# Substitutions in an antibody Fv designed against IraM

Target, the anti-adapter protein IraM of Enterobacteriaceae: MEWIVIDTVICSSSGITFSTVWNKIKLILWYQSDVFLPPGSTFTPINSGIIMNNKQIPLTIYNVTPFNKRFWYLIKNNKDCPGKSVKTKSICPNNQCMLTICPYGLYK

Starting Fv: VH: EVQLEESGPELVKPGASVKISCKASGYDAALYNMNWLRQKPGQGLEWIGWVIGYATSYNEKFKDKATLTADTSSSIVYMHLSSLTSDDNAVYFCTRRVLQEGLAYWGEGTLLTVSS VL: DILMTQTPLSLPVSLGDQASISCRSSQSLVFFDGTNRLEWYLQKPGQSPTLLIYKASNRASGVPDRFSGSGSGTDFTLKISRVEAEDLGVYYCFQSVRAPYTFGAGTKLEVK

This is the structural model for those sequences.
């Protein structure tokens, strides 16, 4: 079953990539890849990454979250990676935050 | 084996602009993490920035000097350098980053000479 | 910005000697996945740099096993167990943990 890339944003400081993807549900992938996944690309997930254009492309996936419009807005409009802004005292809302930097700009 | 081909040496006058290209044999360089470096004569290496598709990251030092683009229709990555002075005399490298490793594939460098 | 300090800046050796190059960073190079994002490059005269070591201690493909990297956090070392003529040139450490990515000033490995 193929997924469609809706949008892709790369954090300029860390190189962590966020893609909004669609297949009956809308998700945000938090990952790194050697290959840019442009909007409109289609792919099939596999254990070690994806298949796109009949090629296996490794992905290092750090998190998969439901699409959140406010979170996506923060990613797109942040000049730095969202996790660099650590002035807030709130705990990261994702209990499975695997990053040393919270993408919401919160304490881990 | 991956090869990166940079455009050839450039001799330009002060105030001019130049556009250096980088193309990969056998794959679309515009879809990969393409980095640009500067090396002034007799000096070390400086990171200018990277381009990956639509996304860029710049060293603030070069933000007003360099513009990085990836043209997916031609599969070429470009670095545009503006308002050139003799301070810009250097060799400029394009290099592809392998994200779990490093700058694994390098162009031969483009010598830029700015002279009056 | 993360400052990368290499020592020594010049390292004269006899062929067959062991060489050791230090790199110290002003901030930790530990990436959010726990890996040290420290790389070593060799630039031979008139050539482009080549990747030797990534993630502090992993040899890149084709790099002889006489090259070894070690260290973590802010202190890193490159060792060459038996220097050969093809090893001469300038060695750079490089951090890729946070933009702007930065190089050390280089260490020139040259014959006494």
């Amino acid at each position: 079953m193929e997924w469609i890339v809706i949008d892709t944003v790369i954090c300029s400081s860390s190189g962590i990539t966020f893609s909004t993807v669609w297949n009956k549900i809308k998700l945000i992938l938090w990952y790194q890849s050697d290959v840019f996944l442009p909007p409109g690309s289609t792919f099939t997930p596999i254990n070690s990454g994806i298949i796109m254009n009949n090629k296996q492309i490794p992905l290092t996936i750090y998190n998969v979250t439901p699409f959140n419009k406010r979170f996506w807005y923060l990613i797109k409009n942040n000049k730095d990676c969202p996790g660099k802004s650590v002035k807030t005292k709130s705990i990261c809302p994702n209990n499975q935050c695997m990053l040393t930097i919270c993408p919401y700009g919160l304490y881990k | 084996e991956v090869q990166l081909e940079e455009s050839g040496p450039e001799l330009v006058k002060p105030g001019a602009s130049v556009k250096i290209s980088c193309k990969a044999s056998g794959y679309d360089a515009a879809l990969y993490n393409m980095n640009w470096l500067r090396q002034k004569p007799g000096q070390g290496l400086e990171w200018i920035g990277w381009v990956i598709g639509y996304a860029t990251s710049y060293n603030e030092k070069f933000k007003d000097k360099a513009t990085l683009t990836a043209d997916t229709s031609s599969s070429i990555v470009y670095m545009h350098l503006s308002s050139l002075t003799s301070d810009d005399n250097a060799v400029y490298f394009c290099t592809r980053r392998v994200l779990q490793e490093g700058l694994a594939y390098w162009g031969e460098g483009t010598l830029l000479t700015v002279s009056s | 910005d993360i400052l990368m300090t290499q020592t020594p800046l010049s390292l004269p050796v006899s062929l067959g000697d062991q060489a050791s190059i230090s790199c110290r960073s002003s901030q930790s190079l530990v990436f959010f996945d726990g890996t040290n994002r420290l790389e070593w490059y060799l630039q031979k005269p008139g050539q482009s740099p080549t990747l030797l070591i990534y993630k502090a201690s992993n040899r890149a493909s084709g790099v002889p096993d006489r090259f070894s990297g070690s260290g973590s956090g802010t202190d890193f070392t490159l060792k060459i167990s038996r220097v050969e003529a093809e090893d001469l040139g300038v060695y750079y450490c490089f951090q890729s943990v946070r933009a702007p990515y930065t190089f050390g000033a280089g260490t020139k490995l040259e014959v006494k």

Heavy- and light-chain residues carry the prefixes H: and L:, and unprefixed residues belong to IraM. Numbering is sequential along each chain. All structures and binding effects were computed, and none was measured.

The site comprised strand residues, including Ile10, Ile16 and Gln32, and loops around Ser12 and Ser33–Pro39. CDR-H1 lay along Asp34–Phe36, CDR-H2 covered Ile10, Ser12 and Phe36, and CDR-H3 met Gln32–Asp34. The light chain reached Ser13, Ile16, Gln32 and Tyr62. Each trial modified the baseline, the best design up to that point.

## 1. H:I52K and H:A55S

In CDR-H2, H:Ile52 rested against Ile10 and Phe36, and H:Ala55 against Ile10. The H:I52K/H:A55S variant showed better predicted binding and became the baseline. Both new residues kept those contacts, while H:Lys52 also reached Val35 and hydrogen-bonded to the Ser33 backbone. A long aliphatic chain with a polar tip plausibly suited this mixed surface, although neither substitution was tested alone.

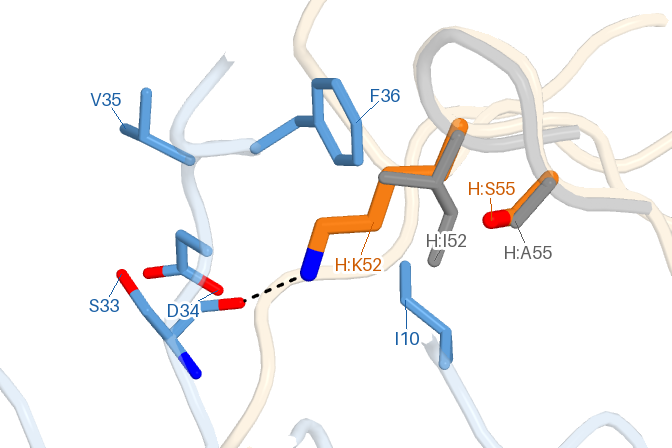
H:I52K and H:A55S near Ile10 and Ser33–Phe36, with old side chains gray, new ones orange and target residues blue. The close-ups each come from a single predicted structure, whose polar contacts are dashed; some don't hold up in repeat predictions, and the text doesn't count them.

## 2. H:K52Y and H:S57H

H:Lys52 bridged Ile10, Val35, Phe36 and the Ser33 backbone, while H:Ser57 touched Ser12 and bonded to its backbone. H:K52Y and H:S57H were evaluated together, and the prediction was neutral, so the baseline stood. Tyrosine reproduced the lysine contacts, suggesting that reach and a hydrogen-bond donor mattered more than charge. H:His57 touched Ser12 without the bond. Elsewhere, H:Gln100 gained a bond to Tyr62, H:Tyr54 left Pro39 and H:Ser55 left Ile10.

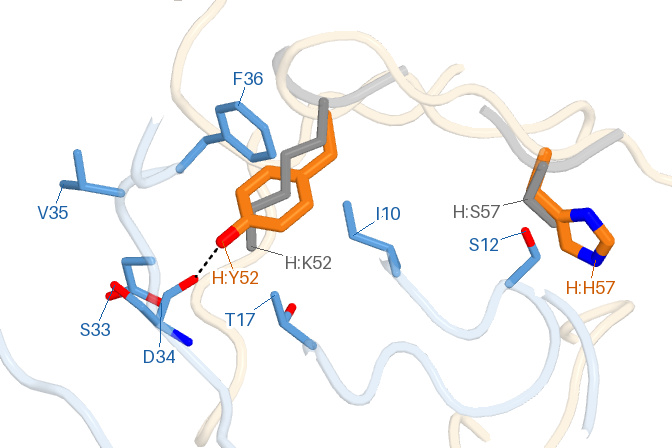
H:K52Y and H:S57H near Ile10, Ser12 and Ser33–Phe36.

## 3. H:D28N

H:Asp28 in CDR-H1 had no persistent contact with IraM. For H:D28N, the computed verdict was neutral, and aspartate was retained. Asparagine likewise found no partner, so the charge removed was probably too remote to matter.

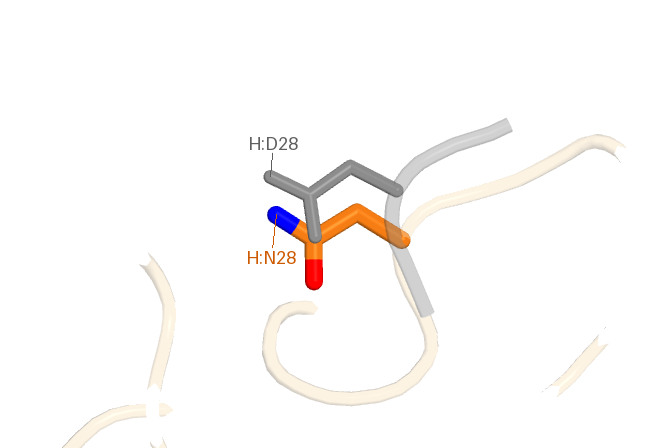
H:D28N, with no target residue near enough to draw.

## 4. H:Q100H

H:Gln100 in CDR-H3 only grazed Gln32 and Thr60. The H:Q100H variant showed better modelled binding and was carried forward. Histidine lay against Thr60 and hydrogen-bonded to it. Its rigid polar ring probably turned a marginal contact with this strand into a defined one.

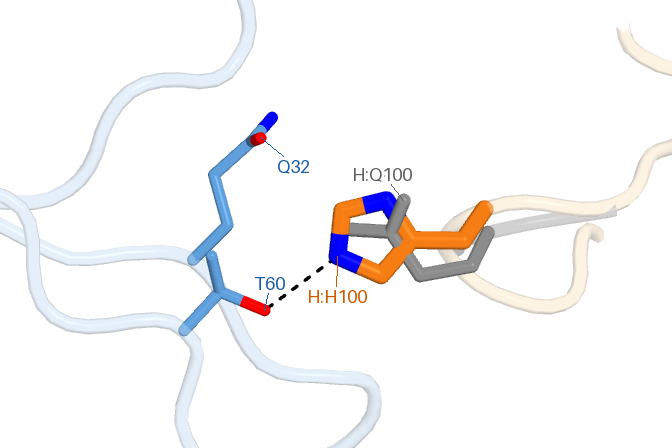
H:Q100H near Gln32 and Thr60, with the previous binder superimposed on the new pose.

## 5. H:K52I and H:L99S

H:Lys52 contacted Ile10, Ser33, Val35 and Phe36. In CDR-H3, H:Leu99 lay on Gln32 and Ser33, its backbone bonded to Asp34. H:K52I and H:L99S were assessed jointly, and the prediction was strongly unfavorable; both were discarded.

Isoleucine gave up Val35 and the Ser33 bond, and serine lost Gln32 while keeping the backbone bond. The H:Leu31–Phe36 and H:Tyr54–Pro39 packing also disappeared. Shorter side chains probably covered the loop less well, but their effects could not be separated.

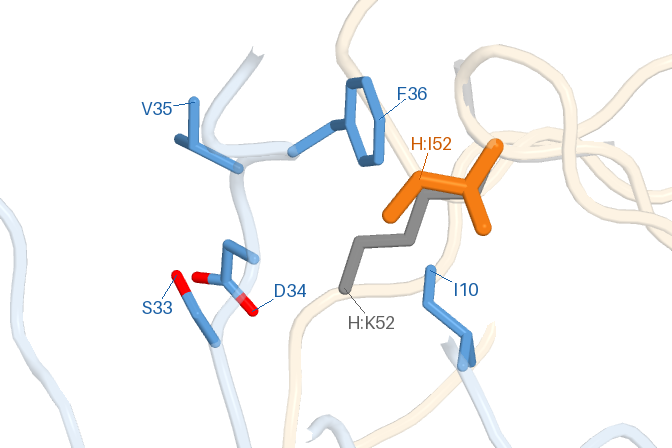
H:K52I near Ile10 and Ser33–Phe36.

## 6. H:L31Y

H:Leu31 in CDR-H1 met Phe36 through both packing and a backbone-to-backbone hydrogen bond. For H:L31Y, the predicted verdict was neutral, and leucine stayed. Tyrosine preserved both interactions and reached Pro38, whereas H:Tyr54 lost Pro39. The gain and loss may have cancelled.

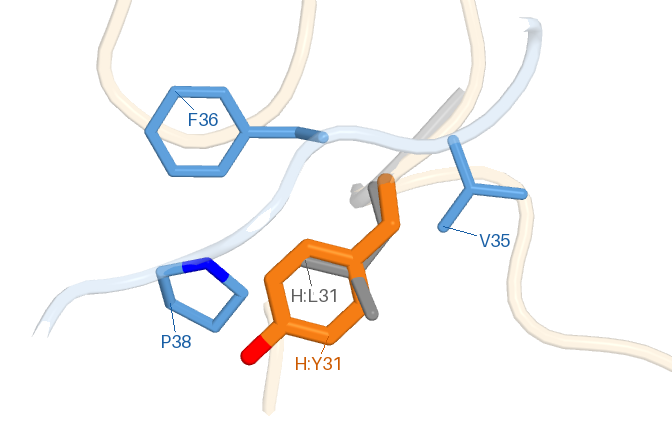
H:L31Y near Val35, Phe36 and Pro38.

## 7. H:L99I and L:A99Y

H:Leu99 engaged Gln32–Asp34, and L:Ala99 in CDR-L3 sat against Ser13, their backbones hydrogen-bonded. The H:L99I/L:A99Y variant showed much poorer predicted binding and was dropped.

Isoleucine retained the leucine contacts. Tyrosine touched Ser12 and Ser13 but exchanged the Ser13 bond for one to the Ser12 backbone. Meanwhile, H:Ser57 lost Ser12 entirely, and H:His100 no longer packed against Thr60. The large ring may have crowded the serine loop, although a cost from isoleucine's branching could not be excluded.

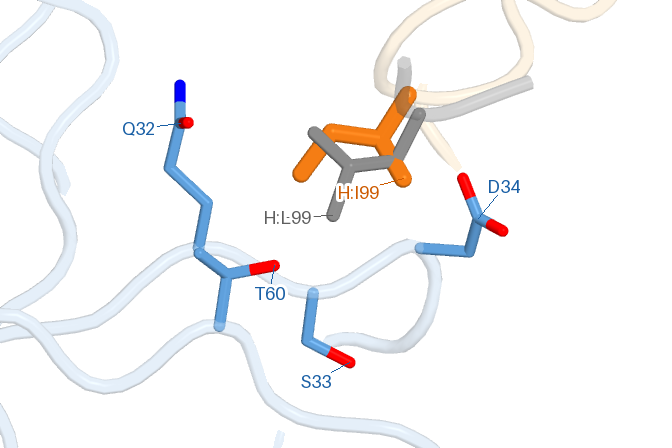
H:L99I near Gln32–Asp34 and Thr60.

## 8. H:L99K

H:Leu99 rested on Gln32 and Ser33 and bonded to Asp34 through its backbone. H:L99K was evaluated alone, and the computed call was strongly unfavorable, so leucine remained. Lysine kept these contacts and added a hydrogen bond to Thr60, but H:Lys52 lost Val35 and H:Tyr54 lost Pro39. Partly burying a charge may have cost more than the new bond returned.

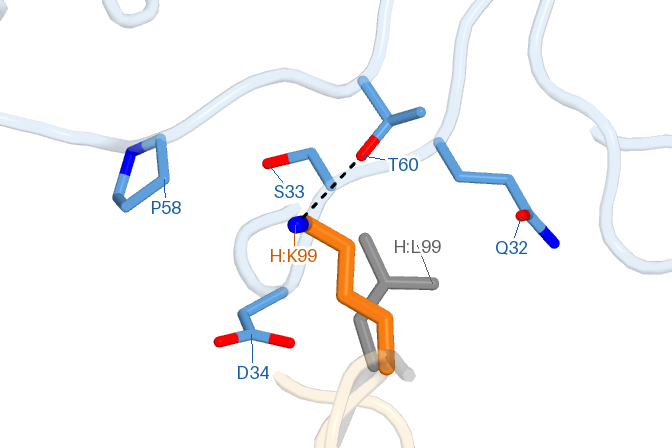
H:L99K near Gln32–Asp34, Pro58 and Thr60.

## 9. H:Y54P and H:T56H

In CDR-H2, H:Tyr54 lay against Phe36 and Pro39, while H:Thr56 merely brushed Ser12. For H:Y54P with H:T56H, the modelled verdict was neutral, and neither was adopted. Proline kept only Phe36, and histidine remained peripheral. The aromatic ring and its Pro39 contact therefore appeared dispensable.

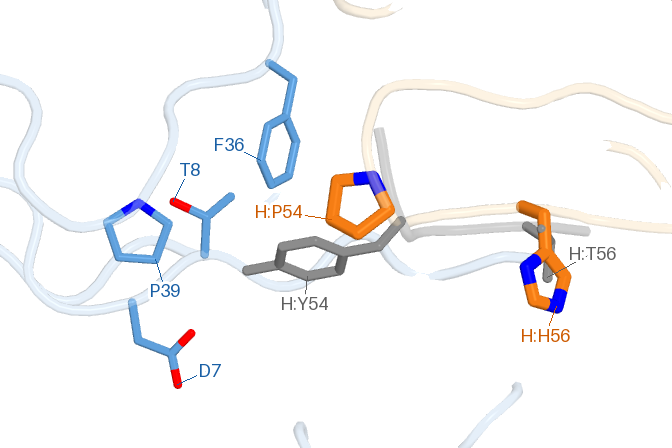
H:Y54P and H:T56H with Asp7, Thr8, Phe36 and Pro39.

## 10. H:T56R

H:Thr56 made only glancing contact with Ser12. The H:T56R variant showed essentially unchanged predicted binding and was not kept. Arginine engaged Ser12 no better, and H:Lys52 lost Val35. As with histidine, the side chain probably lay too near the interface edge to contribute.

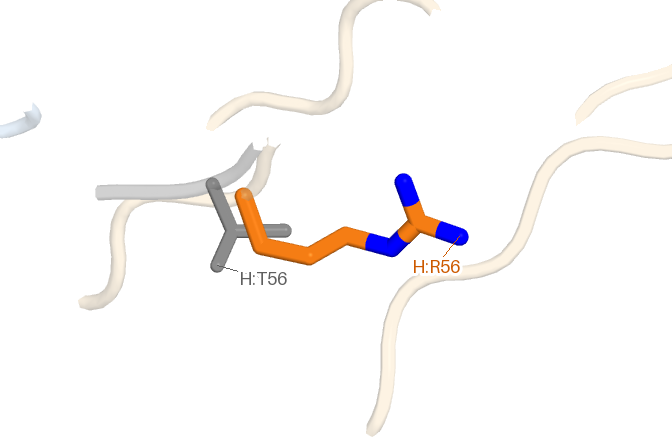
H:T56R, with no target residue within drawing range.

## 11. H:S57H and L:F32L

H:Ser57 bonded to the Ser12 backbone, and L:Phe32 in CDR-L1 lay against Ile16 and Ile101 in this baseline. H:S57H and L:F32L were evaluated together, and the prediction was unfavorable, leaving the baseline intact.

Histidine still touched and bonded to Ser12, though no longer to its backbone. Leucine kept only Ile101, and the backbone pairing of L:Ala99 with Ser13 was lost. Because H:S57H had been tolerated in trial 2, reduced hydrophobic coverage was a plausible cause, but neither trial isolated a substitution.

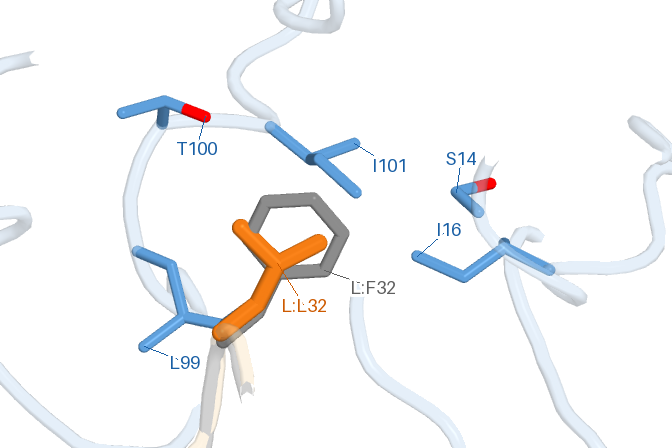
L:F32L near target Ser14, Ile16 and Leu99–Ile101, with the previous binder superimposed on the new pose.

## 12. H:G53L

H:Gly53 in CDR-H2 scarcely reached Phe36. For H:G53L, the predicted verdict was strongly unfavorable, and glycine was retained. Leucine contacted Phe36 and Pro38, H:Arg96 formed a salt bridge with Asp34, and H:Leu99 reached Pro58. However, H:Leu31 and H:Tyr54 stopped packing against Phe36, and the latter also lost Pro39. The added bulk apparently displaced its neighbors at a cost the new contacts did not repay.

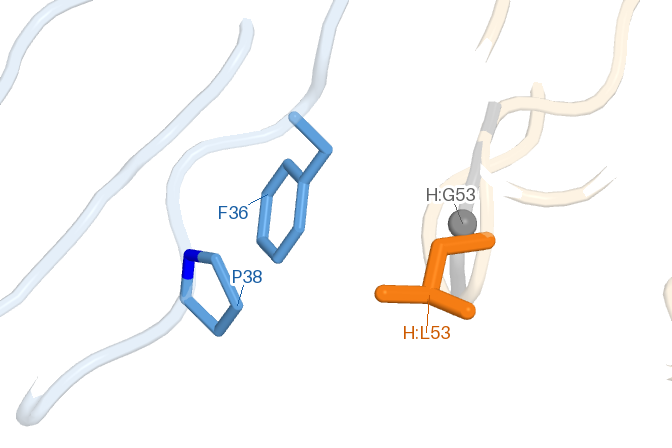
H:G53L near Phe36 and Pro38, with the previous binder superimposed on the new pose.

## 13. H:G53A

H:Gly53, at the fringe of Phe36, next received a methyl group. The H:G53A variant showed poorer computed binding and was set aside. Alanine touched Phe36, while H:Tyr54 lost Pro39. The penalty was smaller than with leucine, consistent with limited space or a loop conformation best suited to glycine.

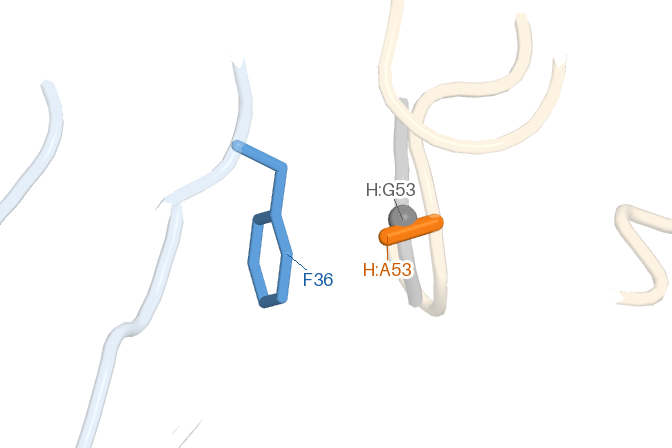
H:G53A beside Phe36.

## 14. H:Y32R and H:W50V

H:Tyr32 in CDR-H1 covered Asp34 and Val35, and H:Trp50 in CDR-H2 covered Ile10 and Ser12. H:Y32R and H:W50V were assessed together, and the modelled call was strongly unfavorable; neither was kept.

Arginine preserved the tyrosine contacts without forming a salt bridge to Asp34, whereas valine made no lasting contact. The H:Ser57–Ser12 bond and the H:Leu31–Phe36 and H:Tyr54–Pro39 packing vanished, although L:Phe32 gained Ser14. Removing the indole probably left a gap, but arginine may also have contributed.

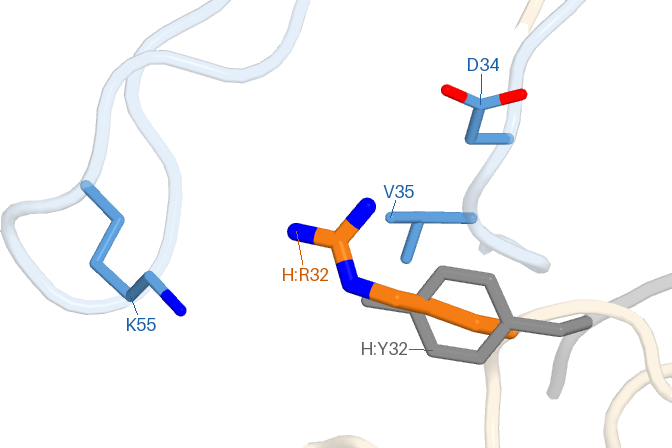
H:Y32R near target Asp34, Val35 and Lys55.

## 15. H:L99R

H:Leu99 sat along Gln32–Asp34, beside the H:His100–Thr60 contact. For H:L99R, the computed verdict was unfavorable, and the baseline was unchanged. Arginine kept the leucine contacts and hydrogen-bonded to Thr60 and the Pro58 backbone, but H:His100 lost Thr60 and H:Lys52 lost Val35. As with lysine, a long cation seemed to fit poorly, though the additional bonding may have softened the penalty.

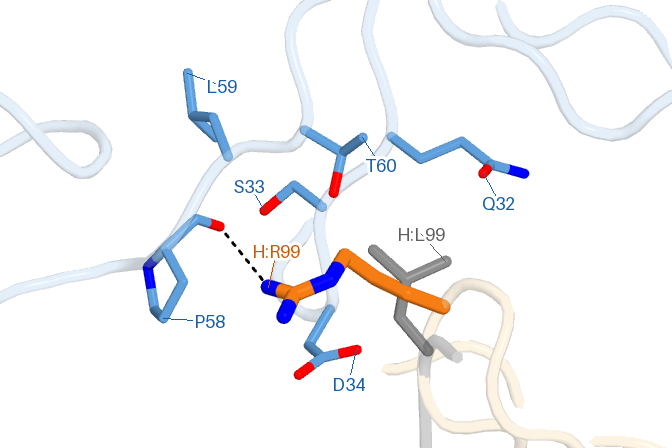
H:L99R near Gln32–Asp34 and Pro58–Thr60.

## 16. H:L31T and L:Y101S

H:Leu31 lay against Phe36 and paired with its backbone, while L:Tyr101 in CDR-L3 skimmed Ser13. The H:L31T/L:Y101S variant showed about the same predicted binding and was not adopted. Threonine kept the backbone bond without the packing, serine had no stable contact, and the L:Ala99 backbone gained a bond to Ser13. Position H:31 thus seemed to act mainly through its backbone.

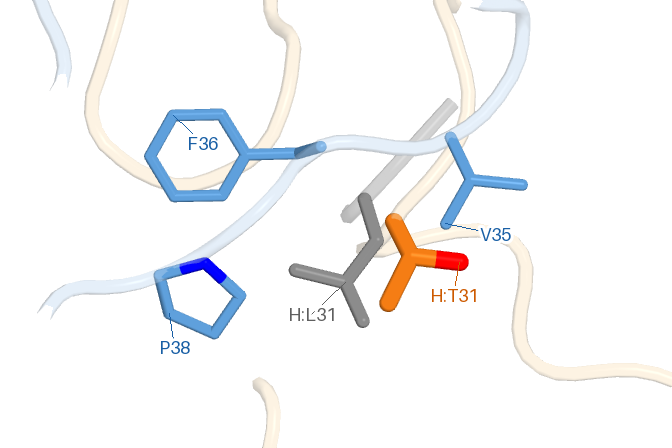
H:L31T near Val35, Phe36 and Pro38.

## Final design

The best design carried H:I52K, H:A55S and H:Q100H. It was predicted to bind far better than the starting Fv, with moderate confidence in the modelled interface.

Final Fv: VH: EVQLEESGPELVKPGASVKISCKASGYDAALYNMNWLRQKPGQGLEWIGWVKGYSTSYNEKFKDKATLTADTSSSIVYMHLSSLTSDDNAVYFCTRRVLHEGLAYWGEGTLLTVSS VL: DILMTQTPLSLPVSLGDQASISCRSSQSLVFFDGTNRLEWYLQKPGQSPTLLIYKASNRASGVPDRFSGSGSGTDFTLKISRVEAEDLGVYYCFQSVRAPYTFGAGTKLEVK

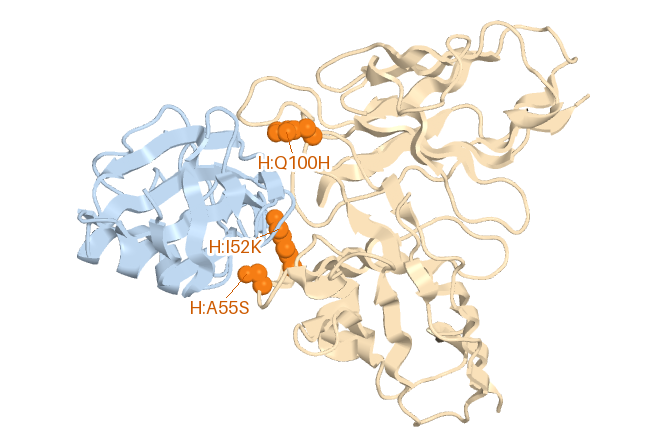
The final complex, with IraM pale blue, the Fv pale orange and side chains differing from the start as orange spheres.

## What the predictions favored

The predictions favored a long side chain at H:52 that could cover Ile10, Val35 and Phe36 while hydrogen-bonding to the Ser33 backbone, accompanied here by serine at H:55. In CDR-H3, they favored histidine at H:100 against Thr60 and leucine at H:99 against Gln32 and Ser33. Paired substitutions suggested, less firmly, keeping large aromatics at H:50 and L:32 against the target's isoleucines, and a small residue at L:99 for backbone pairing with Ser13.

Positions H:28, H:54, H:56 and L:101 tolerated the changes tried, as did H:31, where the backbone bond to Phe36 persisted. The changes to avoid were added bulk at H:Gly53 and long cationic residues at H:99. Both created new contacts but disturbed existing ones, and predicted binding fell.